# Mutating an antibody against a YbjN domain protein

The target is a YbjN domain-containing protein from Bacteroidota, and the sequence used here may cover just one domain. Its site combines strands that offer backbone hydrogen bonds, hydrophobic side chains on helices, and a polar stretch rich in acidic residues. The binder is an antibody Fv.

Target sequence: MTSIETVKQYIRHLCADIGVNADDIYNEQTGAWYFVQGSSTIEVFLTAQKNPEQEQQIFIRCMSPLCAIPRDIPKQFMLYKTALAINATYLGYKLTADESRGILCAVTERNIEGMDYTEMINLIRDLGFWAGKLDLFLKKEMLAS

Starting binder: VH: QVQLVQSGAEVKKPGSSVKVSCKASGGTDSSYKYSWVRQAPGQGLEWMGWIDAHIGLTNYAQKFQGRVIITADESSNTAYMELNSLKSEDTAVYYCAKKLRRKVGLGLSVILPGFGIWGQGTMVTVSS VL: DIVLTQTPLSLPVSLGDQASISCRSSQSLLYNDGNSYIHWYLQKPGQSPKLLIYKVSKRASGVPDRFSGSGSGTDFTLKISRVEAEDLGVYFCSQELVDGRITFGAGTKLELK

In silico complex, binder last:
């Protein structure tokens, strides 16, 4: 059974494999490990929720900031409309508004139950790849104009 | 290695504005955040603010809020710091700075803490 | 805001001396046993600052092992085991917060007697 400690061990293993100490990229205040792929930052953290049987489930979550949310309301509306259309069309991630930071993020997560090391690495890298493509797409749509 | 090259020295009158540029060269060895730090003659370092050139987010030190505008052009790898309503106490060397990015493998990188990359500085002199 | 207090402000030395520079934060930089975000920079005359030490004790690339950093909580120290001529200049500590806000100490000038 994959536990919180098992996932932390996977993170330490990944960091060792890439020649970094895990605590160099960990932020105690946010509870996240920070990686970069291409131009994209990938924030990796653990979170919990209850299933319908009221059992605690632990998820690994990856978030990648994409762009600032425009303060101009018409531009903000178009950004959110585009984000919802992307969520309806594509698989493996979702676009979310992080209002506390004023940014749009790409997010993916999974239950840690049964997750192995390779699956965790792929979750992180896949999000980084999609975040890079999303960045180019959003800029081409001229939503920042 | 990434280098930061800043625009040349400027002499300005009180009440005017200055805009200093900072161009990053050397590819992907740095984060997309640019920080601006100034140093008055014979004095210490003072952080002014940062921009994340990739996502377009800024954060300004309270002292400069309302007077400083930091912008970036991601396509040219250039950041700009504009300081308005100049006073004689704004006479300083203005630096841009960035954190190092270390490519590590598996297509990943990490951002090392601290400013590992500094521009050469831009002297701005405000005099009547 | 957090204030970083450096002592001494001036440190006269002879070459080969051990040097010690103190940086005290007005607030603890640790959170739930996390690492501190204290960094150390050297600025030689006429040059830009250079990063020496990050996250309290970690040497930046190319920094000689005669430089070491230590400390926790509110009190941090930079030590030079044997001062060389290339080490002369002004040393700054800095604090970095989670949101990227930064504070610098006033500096310590390391100079020949």
């Amino acid at each position: 059974m994959t536990s919180i400690e098992t996932v932390k061990q996977y993170i330490r293993h990944l960091c060792a494999d890439i020649g970094v100490n895990a605590d160099d990229i960990y932020n105690e205040q946010t509870g996240a490990w920070y990686f970069v792929q291409g131009s994209s930052t990938i924030e990796v953290f653990l979170t919990a929720q209850k299933n319908p049987e009221q059992e605690q489930q632990i998820f690994i979550r990856c978030m990648s900031p994409l762009c600032a949310i425009p303060r101009d309301i018409p531009k903000q509306f178009m950004l959110y409309k585009t984000a919802l259309a992307i969520n309806a069309t594509y698989l493996g991630y979702k676009l979310t508004a992080d209002e506390s930071r004023g940014i749009l993020c790409a997010v993916t997560e999974r239950n840690i139950e049964g997750m192995d090391y390779t699956e965790m690495i792929n979750l992180i890298r896949d999000l980084g790849f999609w975040a890079g493509k999303l960045d180019l797409f959003l800029k081409k749509e001229m939503l920042a104009s | 290695q990434v280098q930061l090259v800043q625009s040349g020295a400027e002499v300005k009158k009180p009440g005017s504005s200055v805009k200093v540029s900072c161009k990053a060269s050397g590819g992907t060895d740095s984060s997309y955040k640019y920080s601006w730090v100034r140093q008055a003659p014979g004095q210490g370092l003072e952080w002014m603010g940062w921009i994340d050139a990739h996502i377009g987010l800024t954060n300004y030190a309270q002292k400069f809020q309302g007077r400083v505008i930091i912008t970036a052009d991601e396509s040219s790898n250039t950041a700009y710091m504009e300081l308005n309503s100049l006073k004689s106490e704004d006479t300083a060397v203005y630096y841009c700075a960035k954190k190092l990015r270390r490519k590590v493998g598996l297509g990943l990188s990490v951002i090392l803490p601290g400013f590992g990359i500094w521009g050469q500085g831009t002297m701005v002199t405000v005099s009547s | 805001d957090i204030v970083l207090t450096q002592t001494p402000l001036s440190l006269p030395v002879s070459l080969g001396d051990q040097a010690s520079i103190s940086c005290r934060s007005s607030q603890s930089l640790l959170y739930n046993d996390g690492n501190s975000y204290i960094h150390w920079y050297l600025q030689k005359p006429g040059q830009s600052p250079k990063l020496l030490i990050y996250k309290v004790s970690k040497r930046a690339s190319g920094v000689p092992d005669r430089f070491s950093g230590s400390g926790s909580g509110t009190d941090f120290t930079l030590k030079i085991s044997r001062v060389e001529a290339e080490d002369l200049g002004v040393y700054f500590c800095s604090q970095e917060l989670v949101d990227g806000r930064i504070t610098f100490g006033a500096g310590t000038k390391l100079e020949l007697k």

Every structure and every change in binding described here comes from computational prediction, with nothing measured at the bench. Binder residues are labelled heavy or light and numbered sequentially along each chain. Each variant is built on, and compared with, the best design so far, called the reference.

At the start, heavy CDR-H3 pairs with the strand at target V36 and reaches target L14, I18 and R125. Heavy CDR-H2 lies along target P65 to A68, while the light chain meets target D23, D24 and Q29.

## 1. Heavy V104A

Heavy V104, in CDR-H3, rests against target I18. Following V104A, the complex is predicted to be more stable, and this variant becomes the reference.

Alanine still touches target I18, and heavy L106 and L108 now join it, although light Y31 leaves target Q29. The smaller side chain may let the loop close more snugly around the isoleucine.

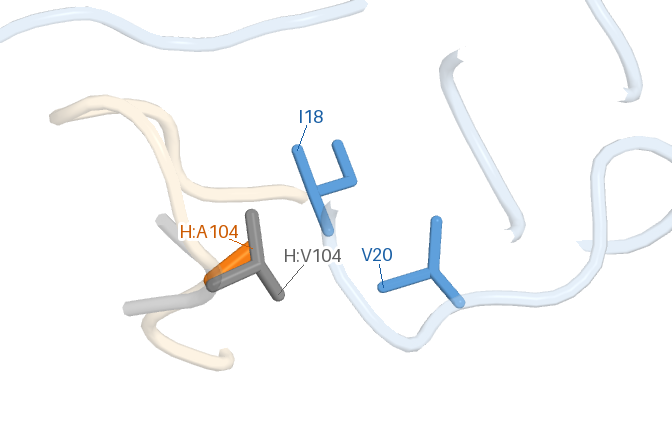
Heavy V104A beside target I18 and V20, with the old side chain gray, the new one orange and target residues blue. Only one of the repeated predictions is pictured each time, with dashes for its possible hydrogen bonds; the text follows the consensus of the predictions, so the two can differ.

## 2. Heavy G107D, L108E and P113N, light V98H

Heavy G107 grazes target V36 to G38, heavy L108 packs against target I18 and Q37, and heavy P113 brushes target D24. Light V98 contacts target Q29 and T30. These four mutations probably leave the binder holding the target far less tightly, according to the prediction, so none is kept.

The variant cannot be placed reliably on the target. Putting a charge into the largely hydrophobic setting of heavy L108 is a plausible cause, but the mutations cannot be judged separately.

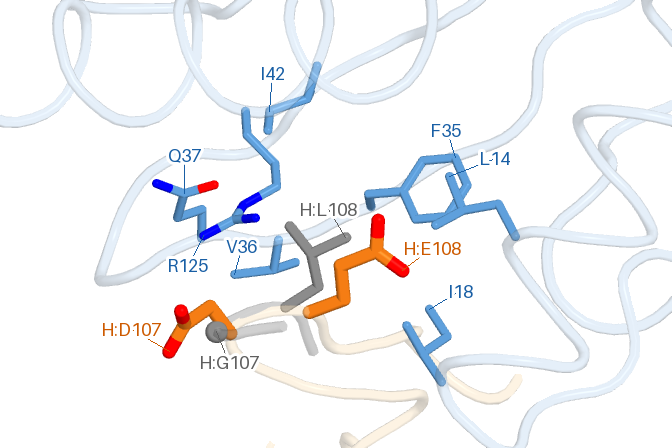
Heavy L108E and G107D, overlaid on the reference pose, near target L14, I18, V36, Q37 and R125.

## 3. Light Y31H

Light Y31, in CDR-L1, has no consistent target contact in the reference. The Y31H variant looks like neither a better nor a worse binder in the prediction, and tyrosine stays.

Histidine finds no steady partner either, which may explain the indifference. Light S36 gains a hydrogen bond to target E28 and light K58 meets target D23, without evident benefit.

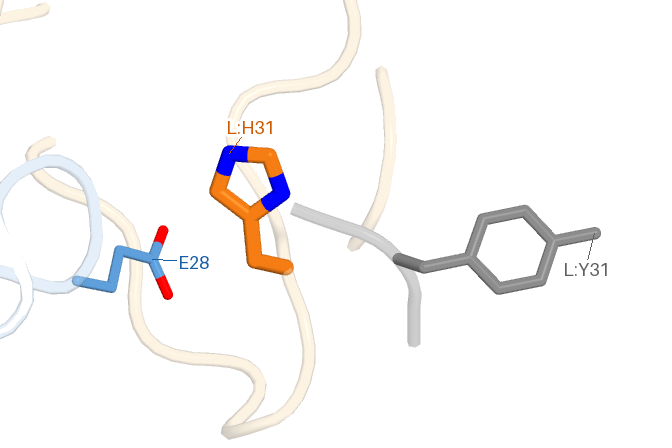
Light Y31H near target E28, with the old binder overlaid on the new pose.

## 4. Heavy Y32T, G105M, S109D and P113K

Heavy Y32 lies against target S39, and heavy P113 skims target D24. Heavy G105 and S109 form backbone hydrogen bonds with target I18 and V36, respectively. When you put these four mutations into the binder, predicted affinity holds, and the reference is unchanged.

Heavy D109 keeps the backbone bond and packs against target V36, whereas heavy M105 loses its bond and, like heavy T32 and K113, makes only glancing contact. Packing elsewhere is both gained and lost, so the effects may cancel.

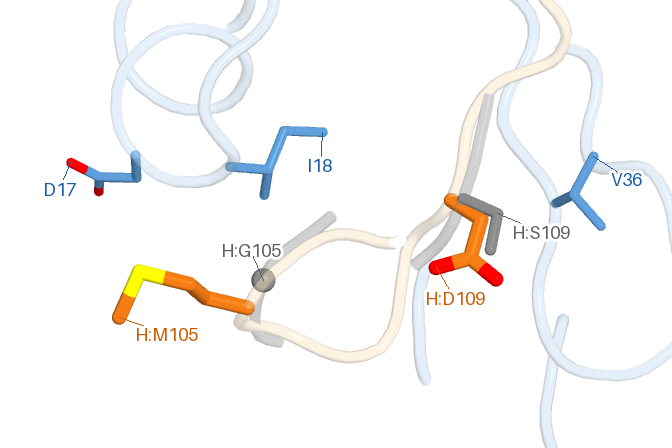
Heavy S109D and G105M with target D17, I18 and V36.

## 5. Heavy L57F

Heavy L57, in CDR-H2, sits against target I103. For the L57F variant, computed affinity declines sharply, so leucine is retained.

No dependable binding arrangement emerges. A rigid ring may fit here less readily than leucine, although there are no contacts to confirm this.

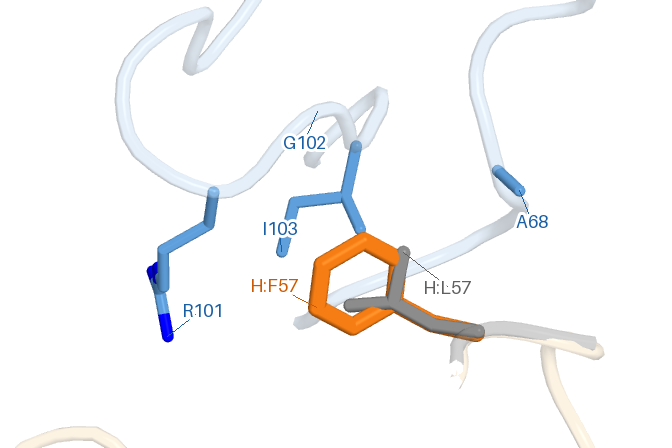
Heavy L57F near target A68, R101 and I103.

## 6. Heavy G105D

Heavy G105 shares a backbone hydrogen bond with target I18. For G105D, predicted binding is much lower, and the mutation is dropped.

The binder's placement becomes uncertain. One possible reason is that aspartate brings a negative charge close to target D17, which would repel it.

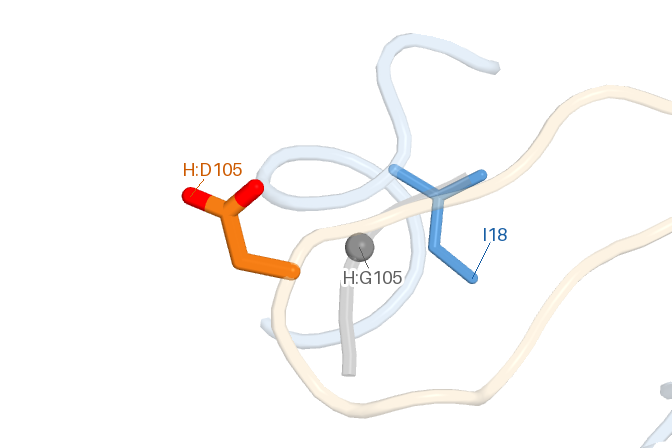
Heavy G105D beside target I18.

## 7. Light K55V

Light K55, in CDR-L2, donates hydrogen bonds to the backbone of target D23 and Y26. Following K55V, the modelled complex is far less stable, and lysine stays.

The prediction settles on no clear pose. Valine is short and has no side-chain donor, so it probably removes an anchor on this acidic stretch.

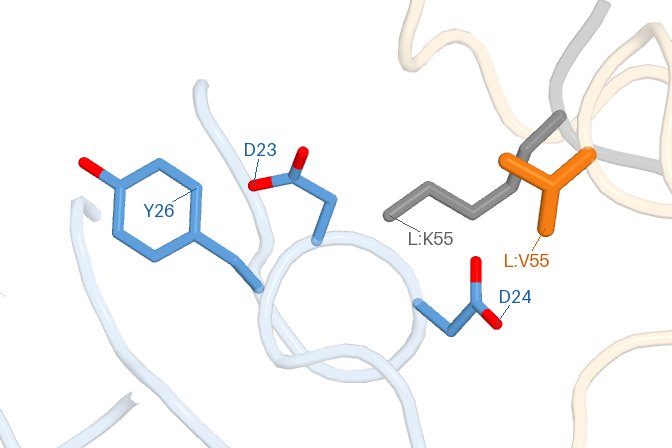
Light K55V with target D23, D24 and Y26.

## 8. Heavy I55F

Heavy I55 nestles against target P65, L66 and C67, and its backbone pairs with target A68. I55F is expected to leave the binder gripping the target far less tightly, so the reference stands.

The variant has no trustworthy pose. Phenylalanine is also hydrophobic, which suggests that the difficulty lies in its size or shape.

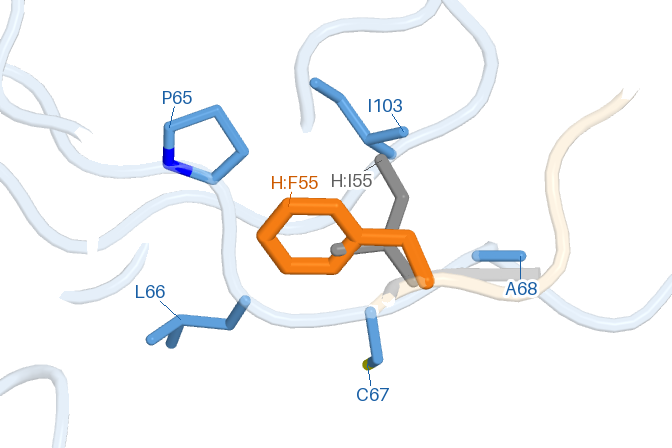
Heavy I55F beside target P65 to A68 and I103.

## 9. Light Y37S

Light Y37, in CDR-L1, leans on target N27. The Y37S variant looks like a far better binder in the prediction and becomes the reference.

Serine makes no lasting target contact, so the contacts do not explain the gain. Perhaps the bulky ring crowds the target loop and a small side chain gives it room.

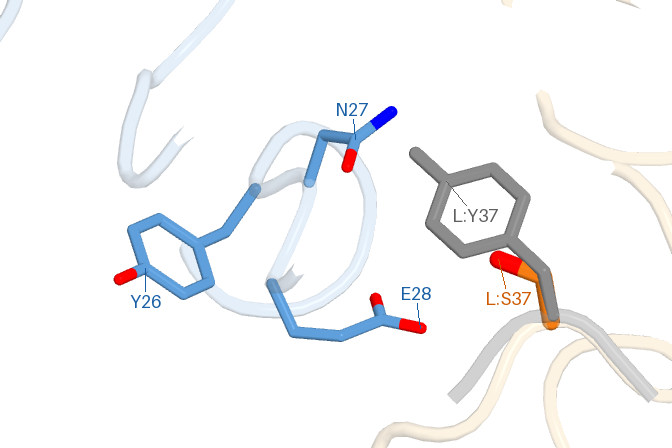
Light Y37S near target Y26, N27 and E28.

## 10. Heavy Y32N

Heavy Y32, in CDR-H1, touches target S39. When you put Y32N into the binder, predicted affinity holds, and the mutation is not carried forward.

Asparagine hydrogen-bonds to the backbone of target S39, apparently an even trade for the ring's packing.

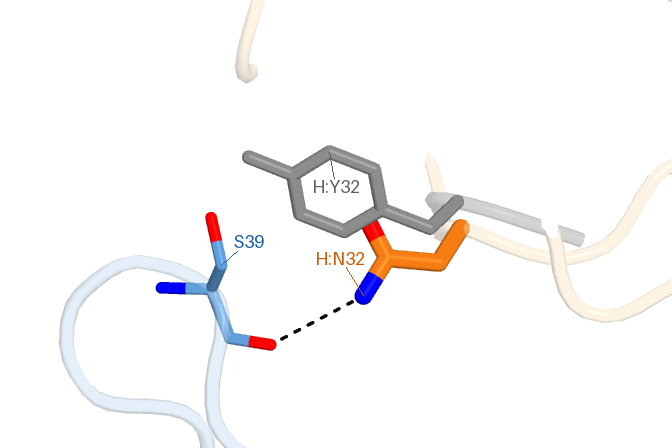
Heavy Y32N beside target S39.

## 11. Heavy S109L

Heavy S109 packs against target V36 and pairs with its backbone. For the S109L variant, modelled affinity declines steeply, leaving the reference unchanged.

Leucine preserves both interactions, but heavy R101 loses its hydrogen bond to target G38 and heavy L108 comes away from target I18. In this version of the loop, the extra bulk seems to displace its neighbours.

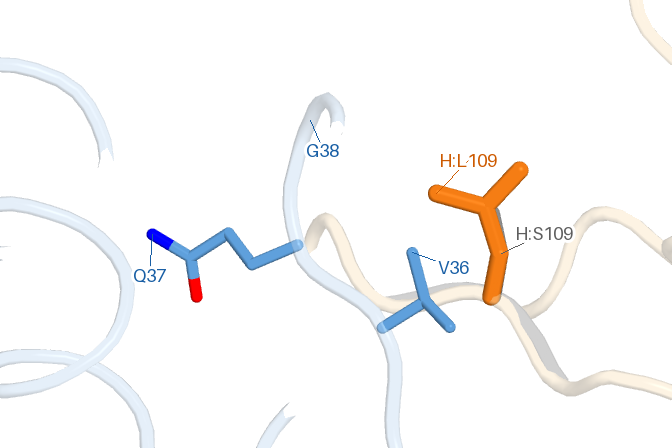
Heavy S109L with target V36, Q37 and G38.

## 12. Heavy R101L

Heavy R101, in CDR-H3, hydrogen-bonds to the backbone of target G38. For R101L, computed binding is steady, and arginine stays.

Leucine packs against target V36 instead, while the light chain gains contacts with target E28 and Q29. These may make up for the missing bond.

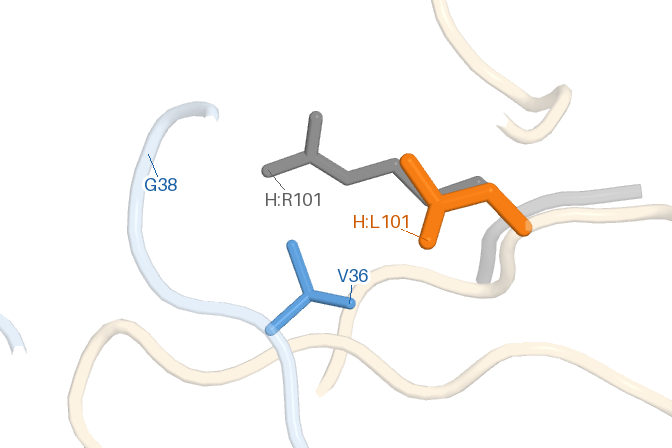
Heavy R101L near target V36 and G38.

## 13. Heavy Y32H

The ring of heavy Y32 rests on target S39. Following Y32H, the complex is predicted to be about equally stable, so the reference remains.

Histidine both packs against target S39 and bonds to its backbone. Together with the asparagine and threonine variants, this suggests a tolerant position.

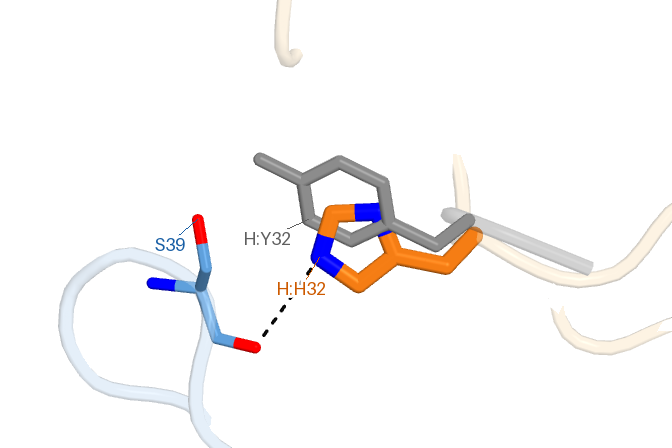
Heavy Y32H beside target S39.

## 14. Heavy L57Y and V110Y, light Y31D and S37E

Heavy L57 contacts target I103, and heavy V110 contacts target V20 and I25. Light Y31 and S37 have no regular partners. By prediction, these mutations probably leave the binder holding the target less tightly, and they are set aside.

Both new tyrosines keep the old partners, so a ring at heavy 57 does not always prevent docking. Light D31 stays free and light E37 grazes target Y26 and N27. Light N35 reaches target E28, but heavy R102 loses a bond to target G19. Added bulk or negative charge near the acidic stretch could be responsible, with no single mutation isolated.

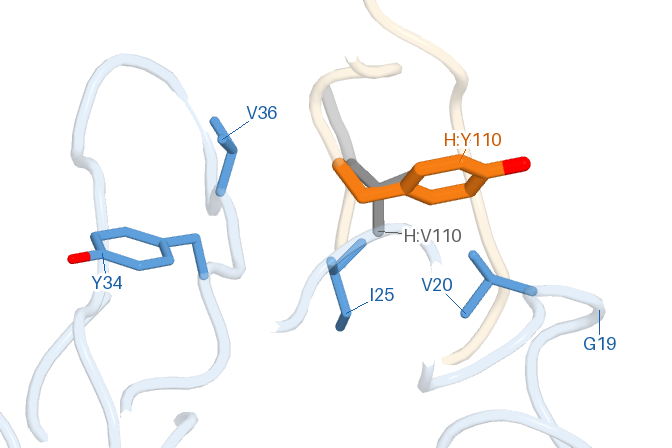
Heavy V110Y among target V20, I25, Y34 and V36.

## 15. Heavy L106K

Heavy L106 packs against target I18, and its backbone bonds to target R125. The L106K variant looks like a worse binder in the prediction and is not kept.

Lysine lies against target D17 and I18, but the backbone bond disappears. Its charge may draw it toward the aspartate and away from the arginine.

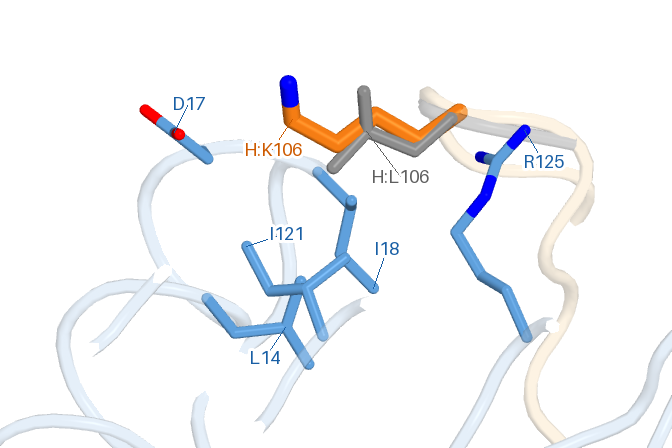
Heavy L106K near target D17, I18, I121 and R125.

## 16. Heavy G105K

In the current reference, heavy G105 only brushes target I18. When you put G105K into the binder, expected affinity falls, so the reference stands.

Lysine makes just faint contact with target D17 and I18. Heavy L108 gains packing, but heavy L106 and S109 lose theirs against target I18 and V36, respectively. The loop seems to adjust without giving lysine a firm partner.

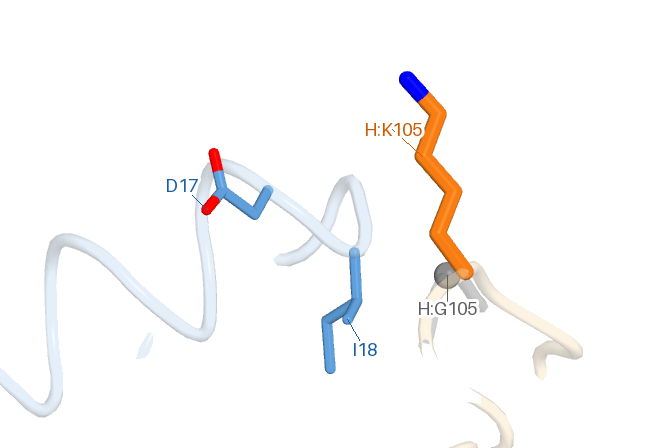
Heavy G105K beside target D17 and I18.

## 17. Heavy G105K, L106Y and S109L, light D33N

Heavy G105 skims target I18, heavy L106 engages target I18 and R125, and heavy S109 pairs with target V36. Light D33 has no stable contact. For this combined variant, predicted affinity improves, and it becomes the reference.

The pose shifts. Heavy K105 forms a salt bridge with target D17, and it packs against target L14 and bonds to its backbone. Heavy Y106 reaches target Y117 and I121 while keeping the backbone bond to target R125. Heavy L109 still pairs with target V36, and light N33 hydrogen-bonds to target E28, which aspartate would tend to repel. Heavy A104 and R102 gain packing on the helix, while bonds to the backbone of target G19, G38 and A68 are lost.

Heavy G105K and S109L each lower predicted binding alone, so their effects appear to depend on context. The shifted pose may accommodate them, but the gain belongs to the four mutations together.

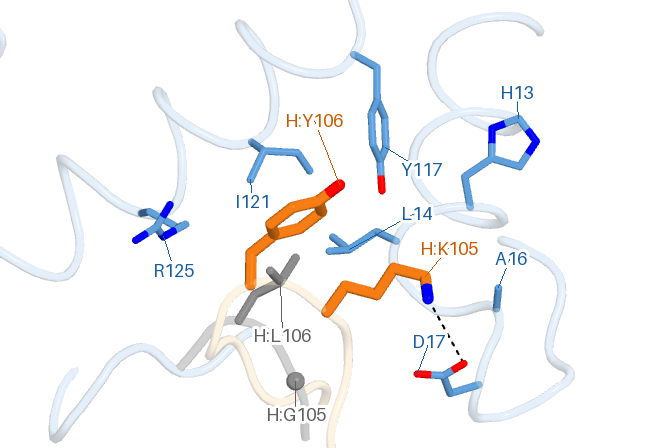
Heavy L106Y and G105K with target L14, D17, Y117, I121 and R125.

## The resulting design

Variant 17 is the best overall and is predicted to bind far better than the start. It carries heavy V104A, G105K, L106Y and S109L, with light D33N and Y37S.

Final binder: VH: QVQLVQSGAEVKKPGSSVKVSCKASGGTDSSYKYSWVRQAPGQGLEWMGWIDAHIGLTNYAQKFQGRVIITADESSNTAYMELNSLKSEDTAVYYCAKKLRRKAKYGLLVILPGFGIWGQGTMVTVSS VL: DIVLTQTPLSLPVSLGDQASISCRSSQSLLYNNGNSSIHWYLQKPGQSPKLLIYKVSKRASGVPDRFSGSGSGTDFTLKISRVEAEDLGVYFCSQELVDGRITFGAGTKLELK

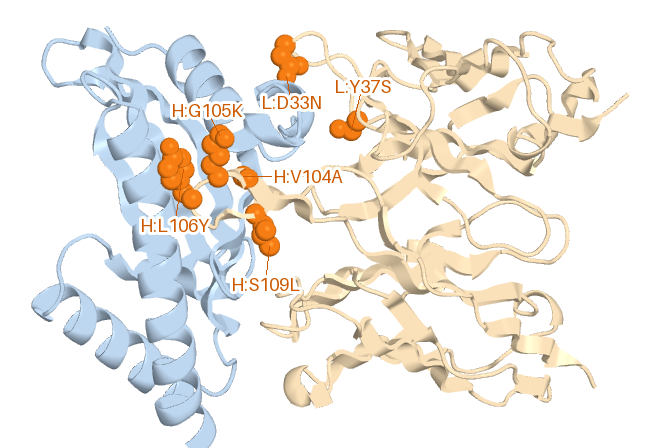
The final complex, with the target pale blue, the binder pale orange and side chains that differ from the start as orange spheres.

## What this target wants

The predictions favor a heavy CDR-H3 that pairs its backbone with target Y34 and V36, through heavy 111 and 109, while covering the nearby helices with hydrophobic side chains. Small alanine suits heavy 104, and heavy L108 and V110 supply aliphatic packing. Lysine at heavy 105, tyrosine at heavy 106 and leucine at heavy 109 are supported only as a set with light N33.

Along the acidic stretch at target D23, D24 and E28, the favored design presents positive or neutral hydrogen-bond donors: light K55, K58, N33 and a small serine at light 37. Light K55 and S37 have the most direct support. Heavy 55 and 57 do best with their original aliphatic side chains, whereas heavy 32 accepts several replacements and heavy 101 accepts leucine.

The predictions argue against phenylalanine at heavy 55 or 57, aspartate at heavy 105, lysine at heavy 106 and valine at light 55. They also discourage adding lysine at heavy 105 or leucine at heavy 109 without the accompanying mutations.